Biochemist: How does an antibody grip a largely helical surface where oily side chains lie among charged and polar ones? That is the problem posed by the ribonuclease E inhibitor RraB from Alteromonadaceae.

The target: MIENKLRCLSNSGFDLSGQRRIEFEFYMTTKVSLDKLFSKLNVQDGSAQLIRRKLKSGGYSLRVRCQVYCNSKHIGEWLSFYTIVGRECNAILENWRFVVRT

The starting Fv: VH: EVQLVESGGGLVQPGGSLRLSCAASGFTGYILSTHWVRQAPGKGLEWVASIFTVTGNTYYADSVKGRFTISADTSKNTAYLQMNSLRAEDTAVYYCARVQFYRGAPIMAYWGQGTLVTVSS VL: DIQMTQSPSSLSASVGDRVTITCRASQSIGNVLAWYQQKPGKAPKLLIYSASTLQSGVPSRFSGSRSGTDFTLTISSLQPEDFATYYCQQDYSSYDTFGQGTKVEIK

In silico complex, binder last:
């Protein structure tokens, strides 16, 4: 899973050395959950960029952009942290992706 | 107050077994993993084993692989190190430590005071 | 395995001296390096994480820096309570590795 995604990107010529900007995307159904998660993530990692959005389909999105070392251990640690904090706030970590623009 | 308390150390003969415990209390942060680190008399620190909270994944130093087993009981907030086929070179103070997510980084800030294991005939 | 080569193995210094301890990783570990202080009979105490970030409650005379795979712990003005053994640690891989330690003794 993580390893497969990293392999595919490396095979396509994407540079995985060092830290890369990764975006973690949350979904929740209520604004209360969104505001709670937003507040907790600011406390836990104030350097992360947090992007809130109300979805046209209903519900809310929170995207979290941060710098992560591109190996399975580190990505796994960040996925574990975000999974735990999401559950506390009734939010689901739905996806993660590399952010290629500045 | 945050505490880690190791127990279960003692004197054991070569080939014997011991089970160490690490009881945790007072933690309010996001704990990612628990680790055992040992220190032989007059020597440096040597990482032994890790267990990760969400995945349950375990990792071992080559020197203990196949002989030691790390486990955790989340209901008791306790980690264990089962040590089998003990050798004289396993003689050390065994520390437990926890990695927590803190201000954007995993940090190993919490350590117990250690428990002494002596393997001697 | 990632090897952490720490130097010197020991040093003698006077109160007020500037002390520098180095640690070299055998391969790239980014900034995923921590420094610990250990006094006899005590557990290690975290001083610095992420190569240069000072842990809460640690005096500002301690600092860390990175140049490639070379990492430095600096004590700008040594105090009596700083006589201890210092360890670097990488936690970049799933297999943690400590340096051999540097014993700082009073001259």

Structural biologist: Every structure and binding outcome here is predicted from modeled complexes, not measured. HC and LC mark the antibody's heavy and light chains, each numbered sequentially; unmarked residues are the target's. The parent is the best design so far.

Biochemist: Take HC F101I with LC N31D. HC Phe101 rests against Trp78 and Phe81, and LC Asn31 hydrogen-bonds to Tyr69.

Structural biologist: Predicted binding is greatly reduced, and no reliable complex emerges. Isoleucine may cover those aromatic rings poorly, though either replacement could be responsible.

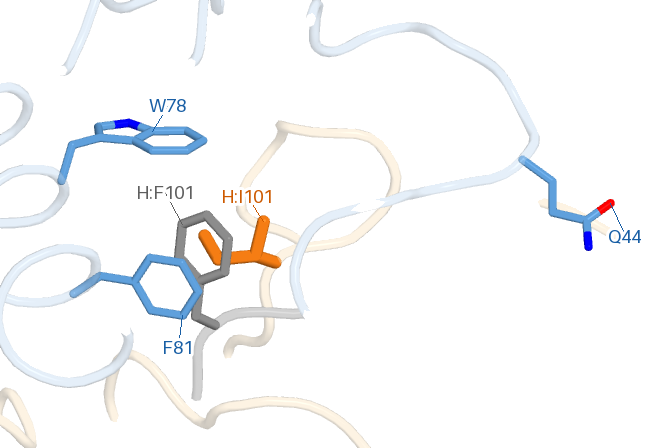
HC F101I near Gln44, Trp78 and Phe81, with the old side chain gray, the new one orange and target residues blue. Here and below, any dashes link polar atoms that lie close in one sampled model; the discussion ignores those that don't recur across predictions.

Biochemist: What about HC F52N and LC V32A? HC Phe52 lies against Lys73 and Glu77, LC Val32 against Tyr69 and His74.

Structural biologist: The pair is predicted to weaken binding. HC Asn52 hydrogen-bonds to Ser80, while LC Ala32 keeps only Tyr69. Lost packing may outweigh the new bond.

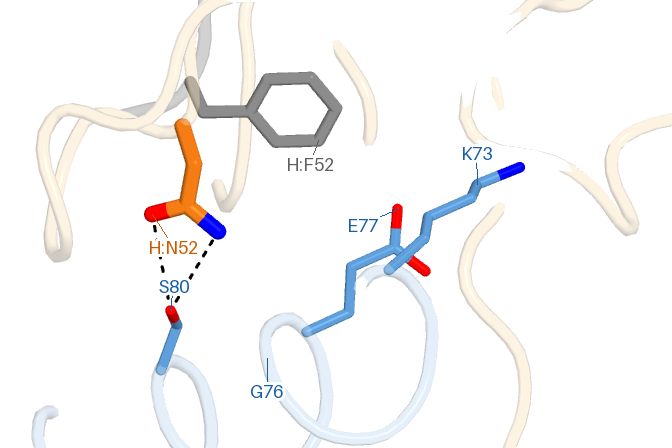
HC F52N with Lys73, Gly76, Glu77 and Ser80.

Biochemist: And HC Y30T with HC F101V? Besides the aromatic contacts of HC Phe101, this involves HC Tyr30, which spans Gln44, Phe81, Ile84 and Val85 and hydrogen-bonds to Glu88.

Structural biologist: That is predicted to be very harmful, leaving no credible pose. Removing both rings probably uncovers the hydrophobic patch around Phe81.

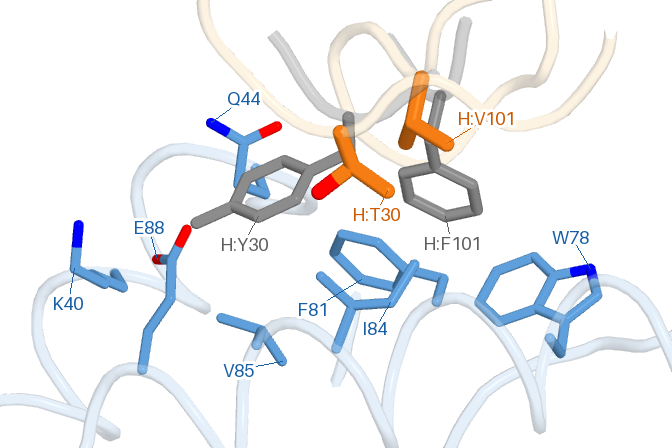
HC Y30T and HC F101V overlaid on the parent's pose, near Trp78, Phe81, Ile84 and Glu88.

Biochemist: Consider LC Y92A and LC S93G. LC Tyr92 touches Tyr69, and the backbones of these positions bond to His74 and Lys73, respectively.

Structural biologist: Predicted binding is sharply reduced, with no dependable placement. Alanine offers less packing, and glycine may loosen the loop presenting those bonds.

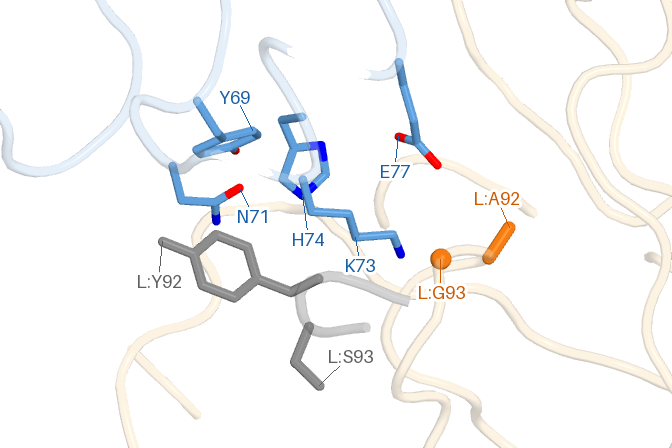
LC Y92A and LC S93G overlaid on the parent's pose, near Tyr69, Lys73 and His74.

Biochemist: LC Ser94 and LC Asp96 only graze Lys73. What do LC S94T and LC D96L do?

Structural biologist: They are predicted to be harmful. LC Thr94 packs against Lys73, LC Leu96 hardly reaches it, and the antibody shifts, drawing HC Tyr30 away from Ile84. Removing a negative charge near the lysine may contribute.

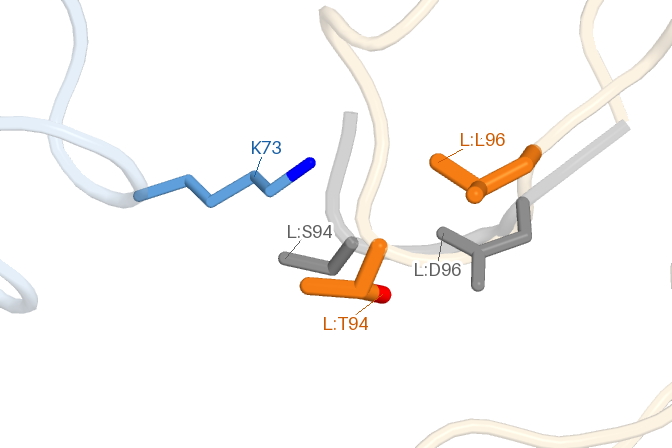
LC S94T and LC D96L beside Lys73.

Biochemist: Suppose we pair HC Y30S, at the tyrosine over Phe81, with HC G104L. HC Gly104 bonds to Gln44, backbone to backbone.

Structural biologist: Predicted binding is much reduced, and the docking is uncertain. Serine cannot match the ring's reach, and leucine may crowd the close backbone approach.

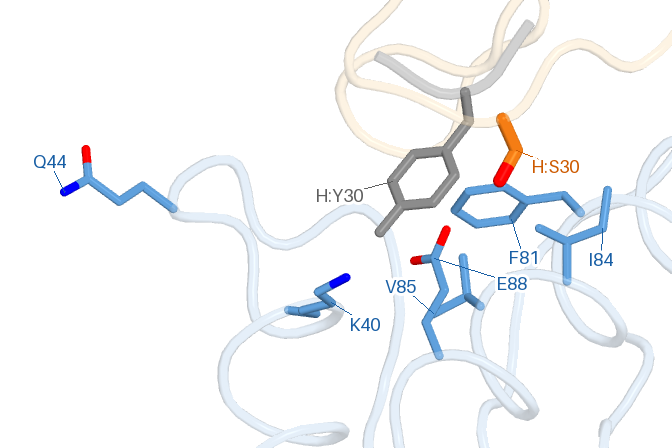
HC Y30S near Gln44, Phe81, Ile84, Val85 and Glu88.

Biochemist: How about HC Y102K and LC Y92W? HC Tyr102 brushes Gln44, while LC Tyr92 meets Tyr69 and His74.

Structural biologist: These are predicted to weaken binding severely, with no trustworthy pose. Tryptophan may be too bulky here, but the contacts don't settle the cause.

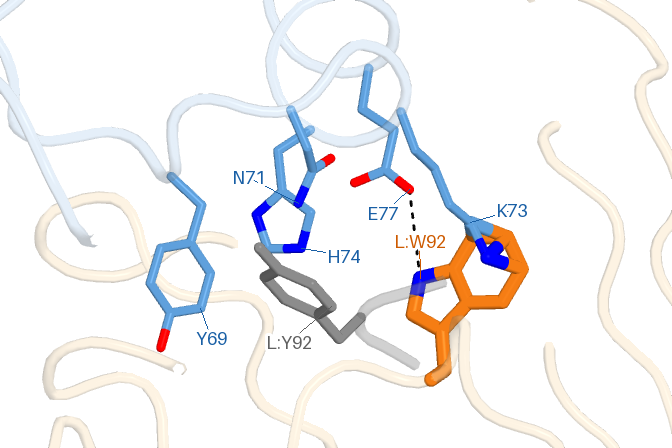
LC Y92W near Tyr69, Asn71, Lys73 and His74.

Biochemist: Take HC F52N again, with HC Y59R and HC F101W. HC Phe52 touches Lys73 and Glu77, HC Phe101 touches Trp78 and Phe81, and HC Tyr59 has no stable partner.

Structural biologist: Predicted binding is improved, making this the parent. HC Asn52 bonds to Ser80, HC Arg59 finds no lasting contact, and HC Trp101 retains both aromatic neighbors. Its broader ring may cover them better, though no replacement can be credited alone.

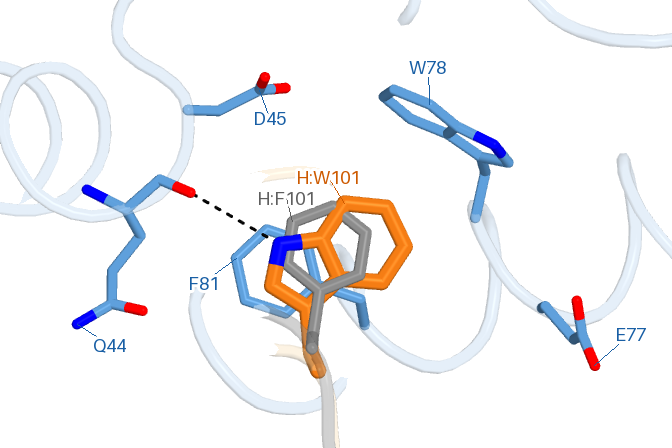
HC F101W with Gln44, Asp45, Trp78 and Phe81.

Biochemist: From there, what of HC V54A and LC S93H? HC Val54 sits against Ser80, Thr83 and Ile84; LC Ser93 now just skims Lys73.

Structural biologist: The combination is predicted to be strongly harmful. HC Ala54 reaches only Ser80, and LC His93 gains nothing. The valine's methyl groups probably provide useful helix packing.

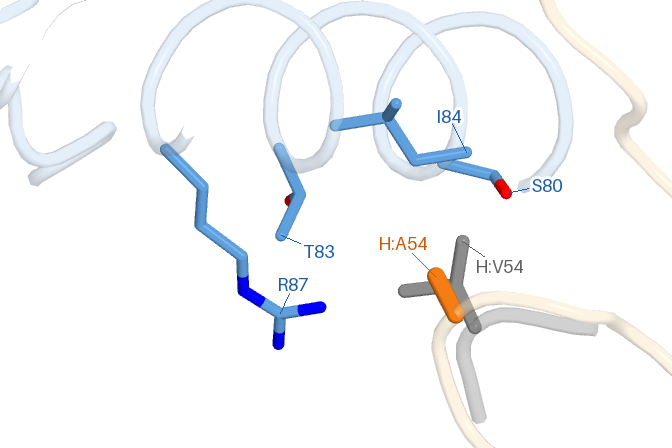
HC V54A near Ser80, Thr83 and Ile84.

Biochemist: And HC Y30T, LC N31F and LC Y92S? HC Tyr30 covers the Phe81 patch, LC Asn31 bonds to Tyr69, and LC Tyr92 packs against Tyr69 while its backbone engages Asn71 and His74.

Structural biologist: Predicted binding is greatly reduced. HC Thr30 keeps only Phe81 and Ile84, LC Phe31 retains just a backbone bond to Tyr69, and LC Ser92 scarcely meets Asn71. The pose moves, bringing HC Arg59 near the like-charged Lys73. Both chains appear to lose their footing.

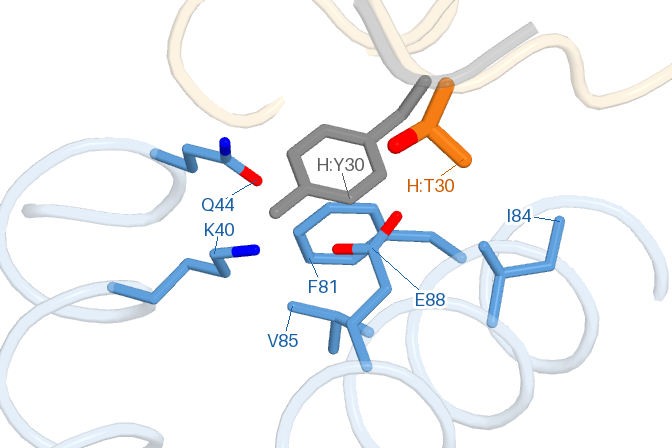
HC Y30T near Gln44, Phe81, Ile84, Val85 and Glu88.

Biochemist: What happens with HC L32S and HC G104F? HC Leu32 contacts Glu77, Ser80 and Phe81, and HC Gly104 pairs with the Gln44 backbone.

Structural biologist: They are predicted to weaken binding drastically, and no convincing complex forms. Serine gives up hydrophobic surface, while phenylalanine may not fit where glycine does.

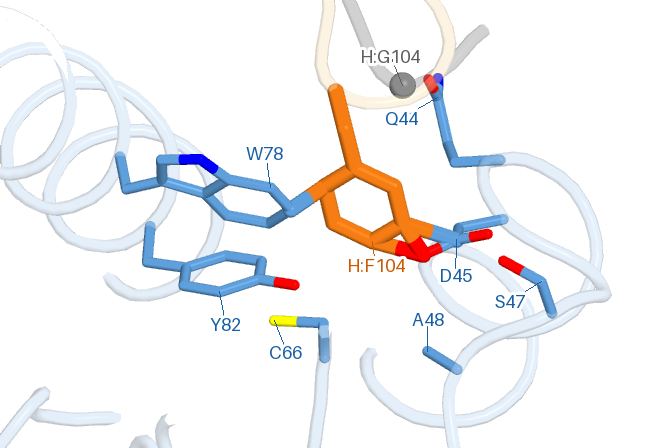
HC G104F near Gln44, Asp45 and Trp78.

Biochemist: Consider HC W101I and HC G104V, replacing the ring against Trp78 and Phe81 and the glycine beside Gln44.

Structural biologist: Predicted binding is far weaker, without a reliable pose. This fits a need for an aromatic ring and a compact glycine, although their effects aren't separated.

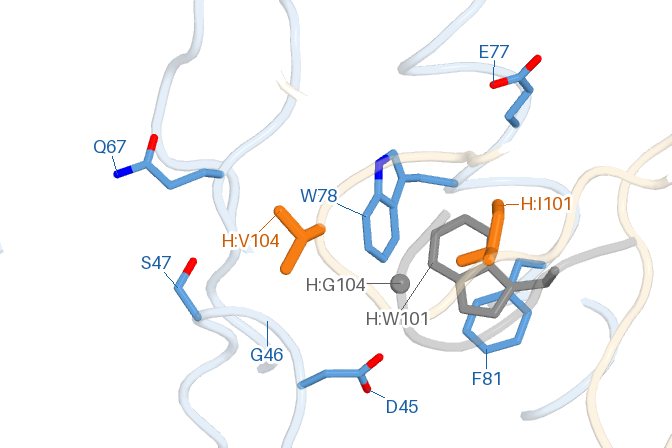
HC W101I and HC G104V near Asp45, Trp78 and Phe81.

Biochemist: What about LC D91S and LC Y92L? LC Asp91 forms a salt bridge with Lys73 but lies near Glu77. LC Tyr92 contacts Tyr69, Asn71 and His74.

Structural biologist: The pair is predicted to be helpful and is carried forward. LC Ser91 bonds through its backbone to Lys73 and His74, LC Leu92 preserves the tyrosine's contacts, and HC Asn52 gains a bond to the Gly76 backbone. Relieving repulsion from Glu77 may repay the lost salt bridge.

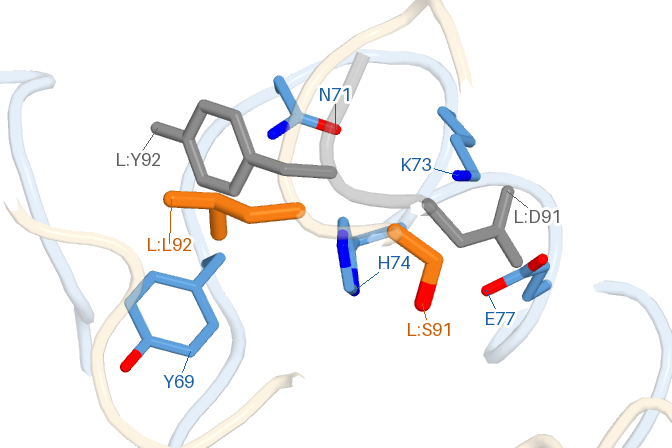
LC D91S and LC Y92L with Tyr69, Lys73, His74 and Glu77.

Biochemist: Suppose HC W101F, LC S91D and LC L92Y restore the original residues. HC Trp101 now touches Asp45, Trp78 and Phe81 and bonds to the Gln44 backbone; the LC pair contacts Tyr69, Asn71, Lys73 and His74.

Structural biologist: Predicted binding is reduced. HC Phe101 loses Gln44 and Asp45, LC Tyr92 matches the leucine's contacts, and LC Asp91 regains both salt bridge and repulsion. That repulsion and the missing indole, a hydrogen-bond donor, are plausible causes.

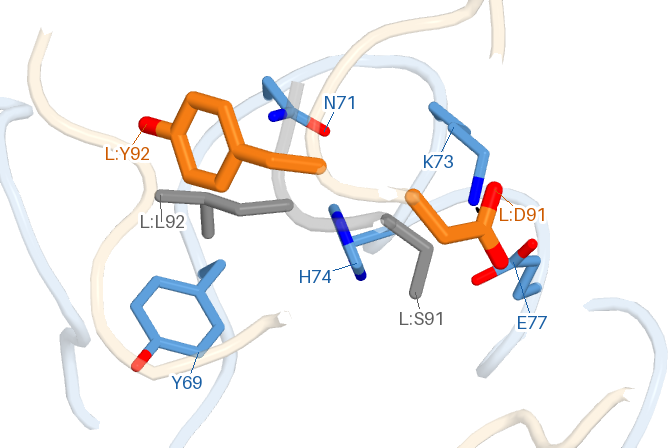
LC S91D and LC L92Y with Tyr69, Lys73, His74 and Glu77.

Biochemist: How do LC G30Y and LC S94N fare? LC Gly30 has only a glancing contact with Tyr69, as LC Ser94 does with Lys73.

Structural biologist: They are predicted to strengthen binding, giving a new parent. LC Tyr30 packs against Gly18 and Tyr69 and bonds to the Gly18 backbone. LC Asn94 rests on Asn71 and bonds to Ser72 and the Lys73 backbone. Both seem to fill underused edges of the interface.

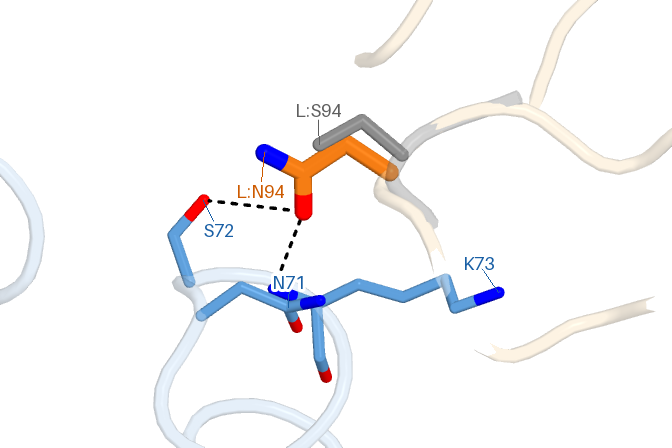
LC S94N with Asn71, Ser72 and Lys73.

Biochemist: And HC L32I with LC N94R? HC Leu32 lies against Glu77, Ser80 and Phe81, and LC Asn94 engages Asn71, Ser72 and Lys73.

Structural biologist: Predicted binding is greatly reduced. HC Ile32 keeps the same neighbors, but LC Arg94 merely grazes Lys73, and HC Arg59 loses a bond to Ser72. Lost hydrogen bonds and crowded positive charge are the likelier explanation.

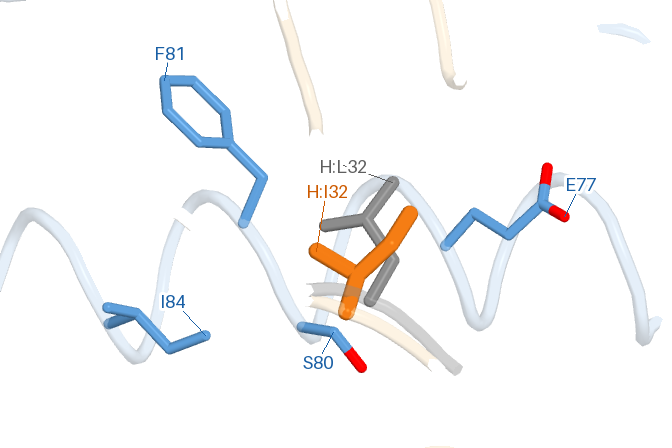
HC L32I with Glu77, Ser80, Phe81 and Ile84.

Biochemist: Which design comes out best overall?

Structural biologist: The one carrying HC F52N, Y59R and F101W with LC G30Y, D91S, Y92L and S94N. Its predicted binding is greatly improved over the start, and its interface is modeled with confidence.

Its sequence: VH: EVQLVESGGGLVQPGGSLRLSCAASGFTGYILSTHWVRQAPGKGLEWVASINTVTGNTRYADSVKGRFTISADTSKNTAYLQMNSLRAEDTAVYYCARVQWYRGAPIMAYWGQGTLVTVSS VL: DIQMTQSPSSLSASVGDRVTITCRASQSIYNVLAWYQQKPGKAPKLLIYSASTLQSGVPSRFSGSRSGTDFTLTISSLQPEDFATYYCQQSLSNYDTFGQGTKVEIK

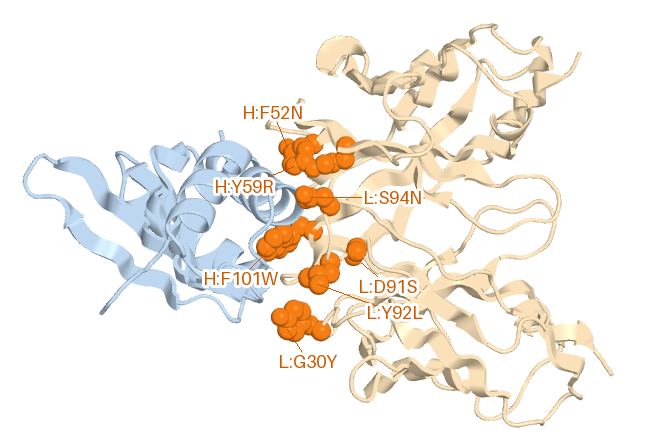
The final complex, with the target pale blue, the binder pale orange and side chains that differ from the start as orange spheres.

Biochemist: So what does this target want?

Structural biologist: Around Trp78, Phe81 and Ile84, the predictions favor broad hydrophobic cover: aromatic HC Tyr30 and HC Trp101, flanked by HC Leu32 and HC Val54. HC Gly104 allows backbone pairing with Gln44, and LC Tyr30 and LC Leu92 pack against Tyr69.

From Asn71 to Ser80, they favor small, neutral hydrogen-bonding residues: HC Asn52, LC Ser91, LC Ser93 and LC Asn94. Charges need matching partners, as LC Asp96 has in Lys73 and HC Arg59 in Glu3.

Because replacements come in groups, individual roles remain inferences. Still, the predictions argue against shrinking the HC aromatics, adding bulk at HC position 104, or placing like charges beside Lys73 or Glu77.